User: A tyrosine sits midway along the strand-forming edge of this site, on a cytosolic protein from Staphylococcus, possibly a single domain of it. How does the starting minibinder meet that surface?

Target: MKNNQLKEFYDVLQLLKQFGYVSYMKNPLDHLELIEQEIHELRDFHLISNQTFIEAKLLINQRRMELK

Starting binder: ERERAERLRARLSELAEERVDDSIRFPIPPRRDGDTFYLTFVVVSGGSVHILAFVVTQITEERIRAALLRLLDIVRRRQ

The predicted pose of the binder on its target:
């Protein structure tokens, strides 16, 4: 997957897997919160670019709106 | 890889023992073709099951610990 282009929510999960994180939670909103926090960690450790971080956050928010 | 996973499991089990109303279980993940080795945590809280799996060659103990603590924070806020 290209580092600077996330196209759909599945790509966010694949990004986390590349950094060694695989998660499952039964509550989908809690799962999204966990995923978002993991994405913030990757940014904080400078493991992903700011553009990738912004793209991931947008896709997470889109998914959150779909689950309401 | 197995030794690393066992050391991580031993050191991280302290987190599981600090929770009265939660359980964290650390099964030793099977080795897969291609040598991907996972360390898996199962957290049971409030009747819900949560699973975190980590590729032990791709992540440090510190990051695993932080991820577990974040999961526990989310679970506890629901209770």
């Amino acid at each position: 997957m290209k580092n600077n282009q996330l196209k759909e929510f599945y790509d966010v999960l694949q990004l986390l897997k590349q950094f060694g994180y695989v998660s499952y939670m039964k509550n989908p909103l809690d799962h999204l919160e966990l995923i978002e926090q993991e994405i913030h960690e990757l940014r904080d450790f400078h493991l992903i670019s700011n553009q990738t971080f912004i793209e991931a956050k947008l896709l997470i928010n889109q998914r959150r709106m779909e689950l309401k | 890889e197995r030794e690393r996973a066992e050391r991580l499991r031993a050191r991280l089990s302290e987190l599981a023992e600090e929770r009265v109303d939660d359980s964290i279980r650390f099964p030793i993940p099977p080795r897969r073709d291609g040598d991907t080795f996972y360390l898996t945590f199962v957290v049971v809280s409030g009747g819900s099951v949560h699973i975190l799996a980590f590729v032990v060659t791709q992540i440090t103990e510190e990051r695993i610990r932080a991820a577990l603590l974040r999961l526990l924070d989310i679970v506890r806020r629901r209770q």

Reply: That tyrosine is the target's Tyr21. The binder's fourth strand pairs with the backbone of target Gly20, Val22 and Tyr24, while its second helix covers Tyr21, Met25 and an acidic target helix. All structures and outcomes here are computed rather than measured, with each effect coming from a comparison of predicted interfaces.

User: What do the binder mutations A53L and V75F do?

Reply: Ala53 makes a backbone hydrogen bond with target Val22, and Val75, on the helix, grazes Met25. The design ranks far lower, with no reliable placement on the target. Added bulk may disrupt the fit, but either mutation could be responsible.

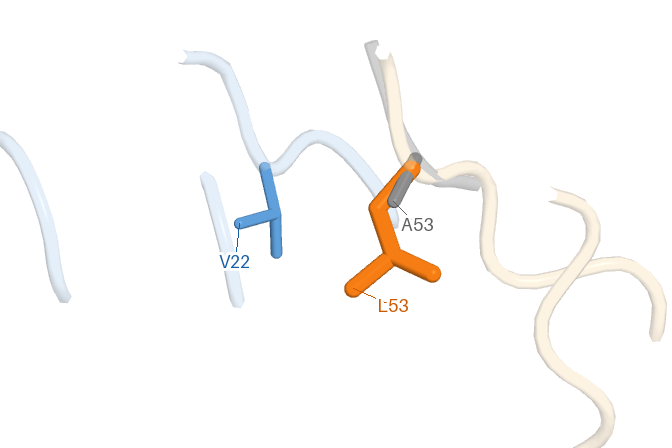
A53L laid onto the parent's pose near target Val22, with the old side chain gray, the new one orange and target residues blue. Here and below, any dashes link polar atoms that lie close in one sampled model; the description keeps to bonds found in a majority of the models.

User: What about Q58K with L71M?

Reply: Loop residue Gln58 brushes target Gln18, Phe19 and Gly20, and helix residue Leu71 rests on Met25. This pair ranks higher and becomes the parent sequence. Lys58 settles against Gly20, while Met71 reaches both Met25 and Leu34, perhaps because its flexible chain can bridge these hydrophobic residues.

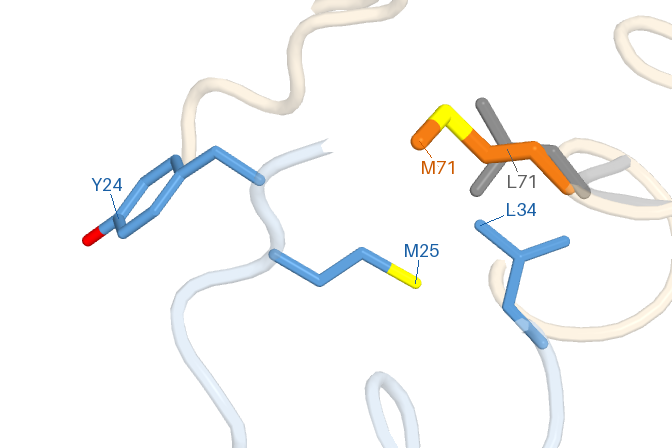
L71M with target Tyr24, Met25 and Leu34.

User: And L52A?

Reply: Leu52, on the pairing strand, lies against target Ser23. Alanine ranks far lower, and no dependable pose emerges. The leucine probably supplies packing that a methyl group cannot.

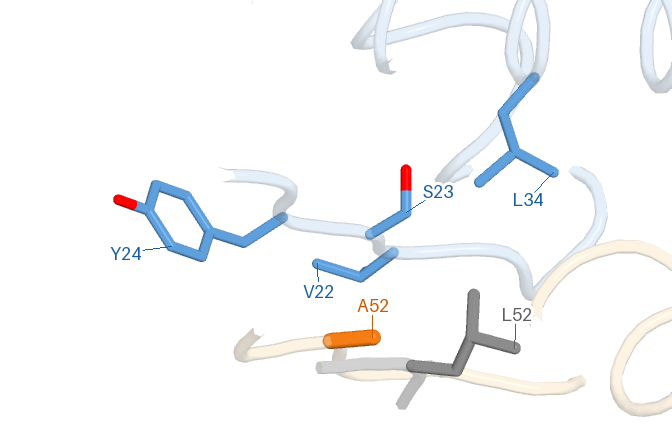
L52A laid onto the parent's pose, with target Val22, Ser23, Tyr24 and Leu34.

User: How does A53I fare?

Reply: Ala53 pairs with target Val22 through its backbone. Isoleucine ranks higher and is kept. The hydrogen bond persists, and binder Glu62 and Arg63 gain contacts with target Phe45 and Leu47, respectively. Beta-branched side chains favor strands, which might distinguish isoleucine from the earlier leucine, though that came with V75F.

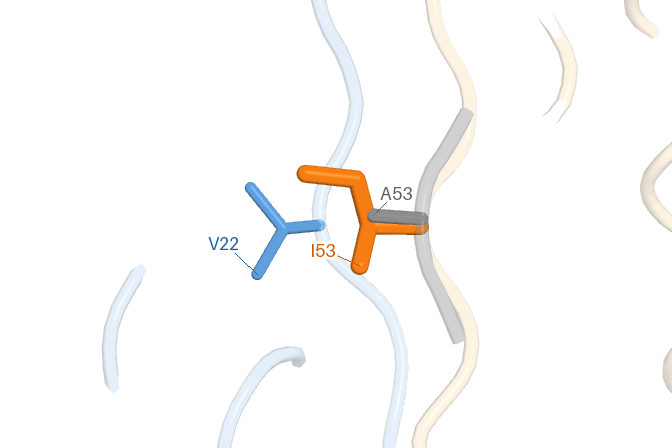
A53I with target Val22.

User: What happens with V55E and V56L?

Reply: Val55 touches target Gly20 and bonds to its backbone, while Val56, in the following loop, has no lasting contact. Together they rank higher, giving a new parent sequence. Glu55 keeps the backbone bond, Leu56 stays off the target, and binder Arg63 loses its packing against Glu41. These contacts do not explain the gain.

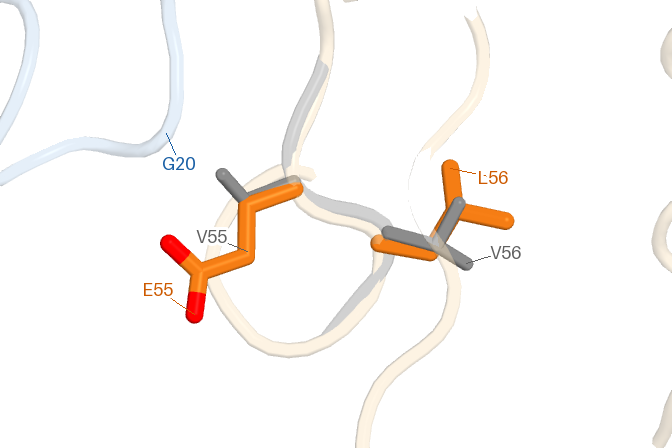
V55E and V56L with target Gly20.

User: And S48D with T57S?

Reply: Strand residue Ser48 just reaches target Lys26, and loop residue Thr57 has no regular partner. The ranking is about level, so the parent sequence stays. Asp48 forms a salt bridge with Lys26, whose benefit may be offset by the cost of shedding water.

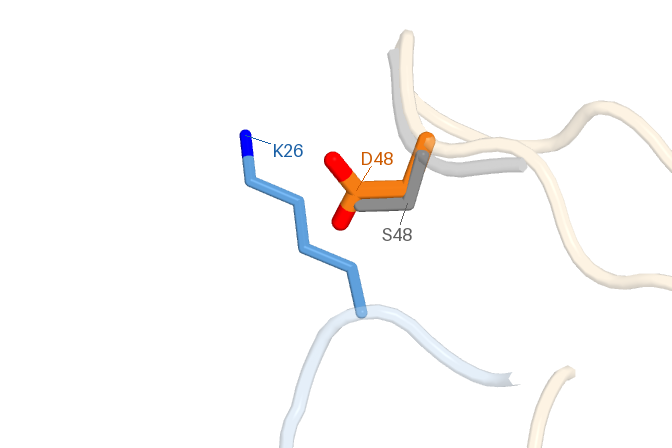
S48D with target Lys26.

User: Suppose S48D comes with P27L and V75L?

Reply: Pro27, in the binder's first strand, makes no steady contact, while Ser48 and Val75 skim target Lys26 and Met25. This design ranks higher, and all three mutations carry forward. Asp48 now leans on Lys26 and Leu75 on Met25. Binder Arg63 regains packing on Glu41, though Ile51 loses its packing on Tyr24. Better coverage of Met25 is a plausible reason, but no mutation is isolated.

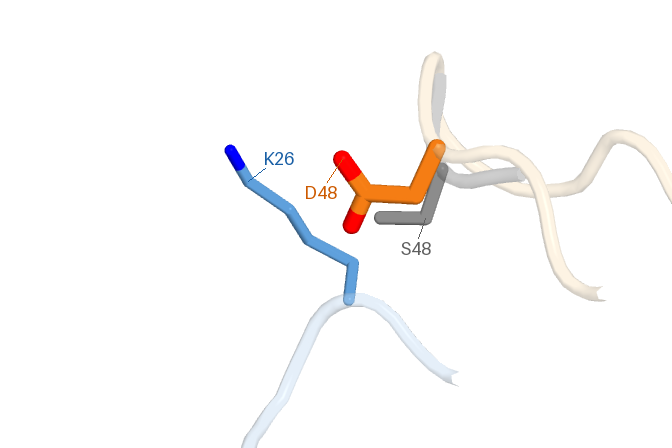
S48D beside target Lys26.

User: What of H50N and A67S?

Reply: His50, on the strand, sits against target Met25, and Ala67, on the helix, against Tyr21. The result ranks lower. Both contacts survive, and Asn50 adds a hydrogen bond to the Lys26 backbone and Ser67 one to Glu38, but the binder's contacts with Phe45 and Leu47 disappear. The new polar bonds may not repay the lost packing.

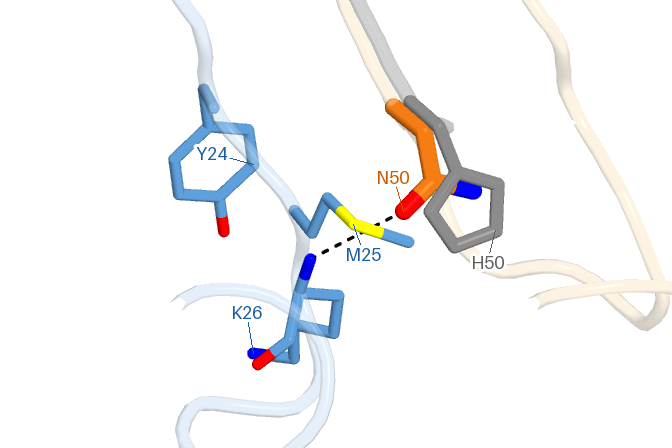
H50N with target Tyr24, Met25 and Lys26.

User: And H50Y with E62T?

Reply: His50 contacts target Met25, and helix residue Glu62 rests on Phe45. This also ranks lower. Tyr50 still meets Met25, but binder Leu75 no longer does, and Thr62 hardly reaches Phe45. Those losses may outweigh a new hydrogen bond from Arg63 to the target's Phe19 backbone.

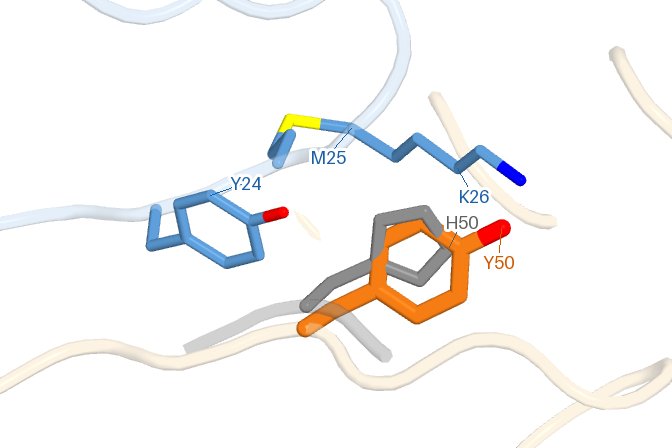
H50Y with target Tyr24, Met25 and Lys26.

User: How about V49F, E55D and R78H?

Reply: Val49 grazes target Tyr24 and Lys26, Glu55 pairs with Gly20, and helix residue Arg78 forms a salt bridge with Asp30. The trio ranks lower than the parent sequence. Phe49 and Asp55 keep the old contacts, while His78 trades the salt bridge for a hydrogen bond. Weaker charge pairing is one possible cause.

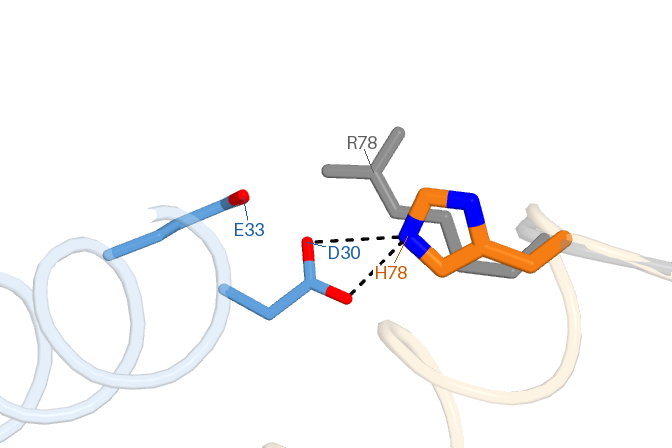
R78H with target Asp30 and Glu33.

User: What follows from F54V, I59R and R63L?

Reply: Phe54 lies on target Tyr21, and loop residue Ile59 brushes Phe19, Gly20 and Tyr21. Arg63 forms salt bridges with Glu38 and Glu41 and touches Phe45 and Leu47. The design ranks much lower. Arg59 takes over both bridges and meets Tyr21, and Leu63 still touches Glu41 and Phe45, but Val54 scarcely reaches Tyr21 and binder Leu52 loses Ser23. Relocating the charge seemingly cannot make up for poorer strand packing, though the three effects are entangled.

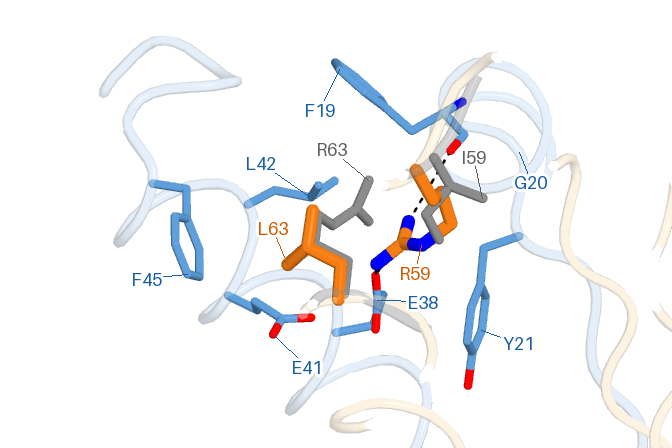
R63L and I59R with target Phe19, Tyr21, Glu38, Glu41 and Phe45.

User: And L52F alone?

Reply: In the parent sequence, Leu52 touches target Tyr21 and Ser23. Phenylalanine ranks far lower. It adds contacts with Val22, Leu34 and Glu38, but binder Arg63 turns to Tyr21, giving up Leu47 and its Glu38 salt bridge, and Glu62 leaves Phe45. The ring probably crowds the space between strand and helix.

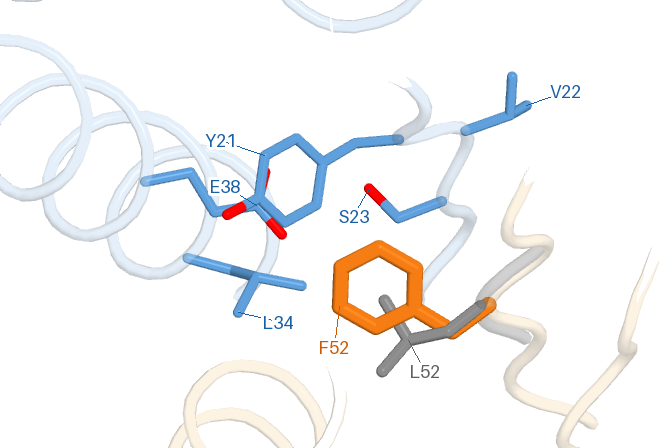
L52F with target Tyr21, Val22, Ser23, Leu34 and Glu38.

User: What about E55D with R77W?

Reply: Glu55 pairs with target Gly20, and helix residue Arg77 forms a salt bridge with Glu33. This pair ranks far lower. Asp55 preserves the Gly20 contacts, whereas Trp77 finds no stable partner. The missing bridge is the likelier cause, though aspartate, a poor strand former, may contribute.

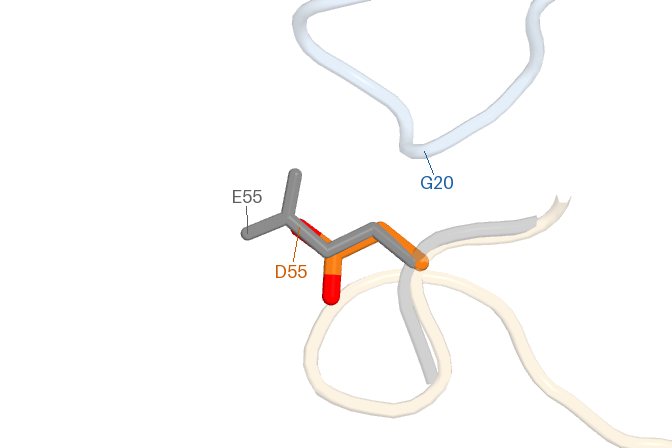
E55D with target Gly20.

User: How does L52Y compare?

Reply: It replaces the same leucine against target Tyr21 and Ser23, and it ranks lower. Tyr52 also reaches Leu34 and Glu38, disturbing binder Glu62 and Arg63 as phenylalanine does. Its hydrogen bond to Glu38 may explain why the penalty is smaller.

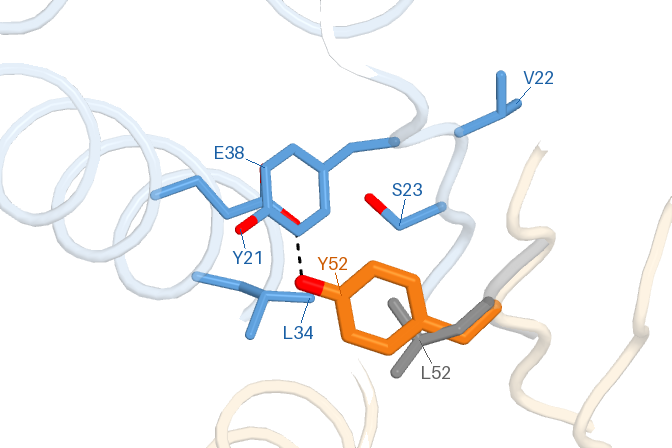
L52Y with target Tyr21, Val22, Ser23, Leu34 and Glu38.

User: And D48Y with A66E?

Reply: Asp48 rests against target Lys26, and helix residue Ala66 lightly touches Glu41. The design ranks lower, although Tyr48 and Glu66 make much the same contacts. Charge may matter, since one acid is removed beside a lysine and another is added beside a glutamate.

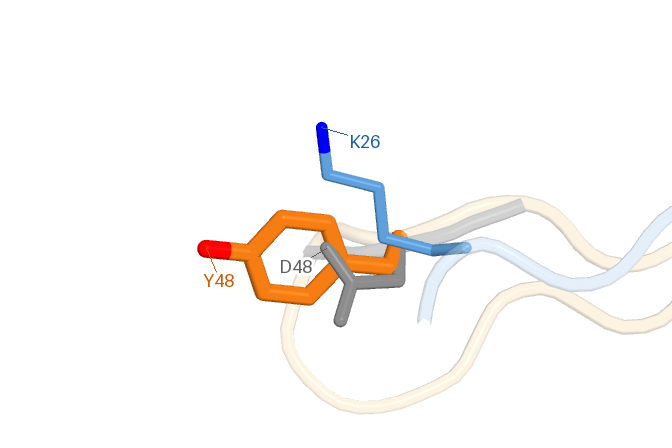
D48Y with target Lys26.

User: What do R31V and T57S do?

Reply: Neither Arg31, in the binder's second strand, nor Thr57 contacts the target consistently. The design ranks higher and becomes the parent sequence. Val31 and Ser57 make no steady contact either, so the interface offers no explanation.

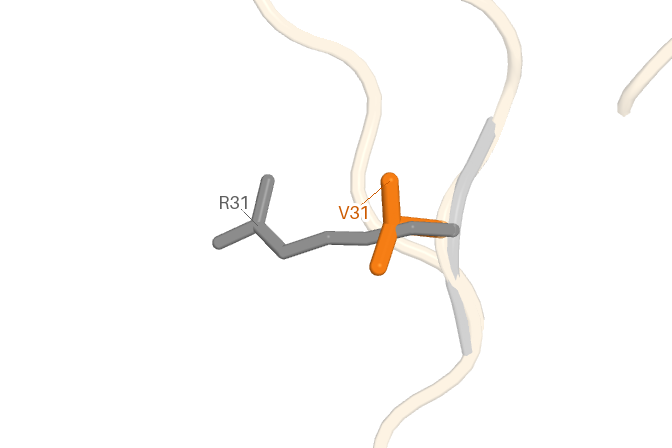
R31V, with no target residue close enough to draw.

User: Which design is best overall, and what does this target want?

Reply: The best carries P27L, R31V, S48D, A53I, V55E, V56L, T57S, Q58K, L71M and V75L. It ranks far higher than the start, with a confidently predicted interface.

Final binder: ERERAERLRARLSELAEERVDDSIRFLIPPVRDGDTFYLTFVVVSGGDVHILIFELSKITEERIRAALLRMLDILRRRQ

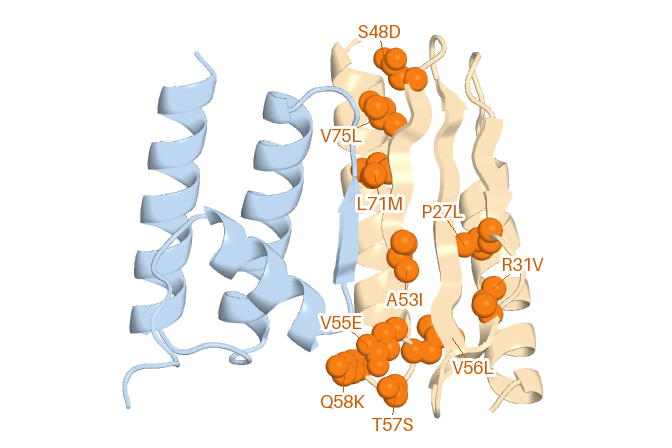
The final complex, with the target pale blue, the binder pale orange and side chains that differ from the start as orange spheres.

The predictions favor a binder strand whose residues 51, 53 and 55 pair with the backbone of target Tyr24, Val22 and Gly20. They prefer isoleucine to alanine at 53, and leucine at 52 to alanine, phenylalanine or tyrosine.

The remaining preferences rest on combined mutations or on contacts alone. Binder Phe54 and Ala67 cover target Tyr21, while His50, Met71 and Leu75 surround Met25. Along the target's acidic helix, binder Arg63 and Arg70 meet Glu38 and Glu41, Arg77 meets Glu33, and Arg78 meets Asp30, with Ile74 and Glu62 adding packing on Leu34 and Phe45. Designs that replace Arg63, Arg77, Arg78 or His50, shrink Phe54, or put an acid at 66 all rank lower. The predictions favor preserving this snug packing and charge pairing over adding bulk or hydrogen bonds at their expense.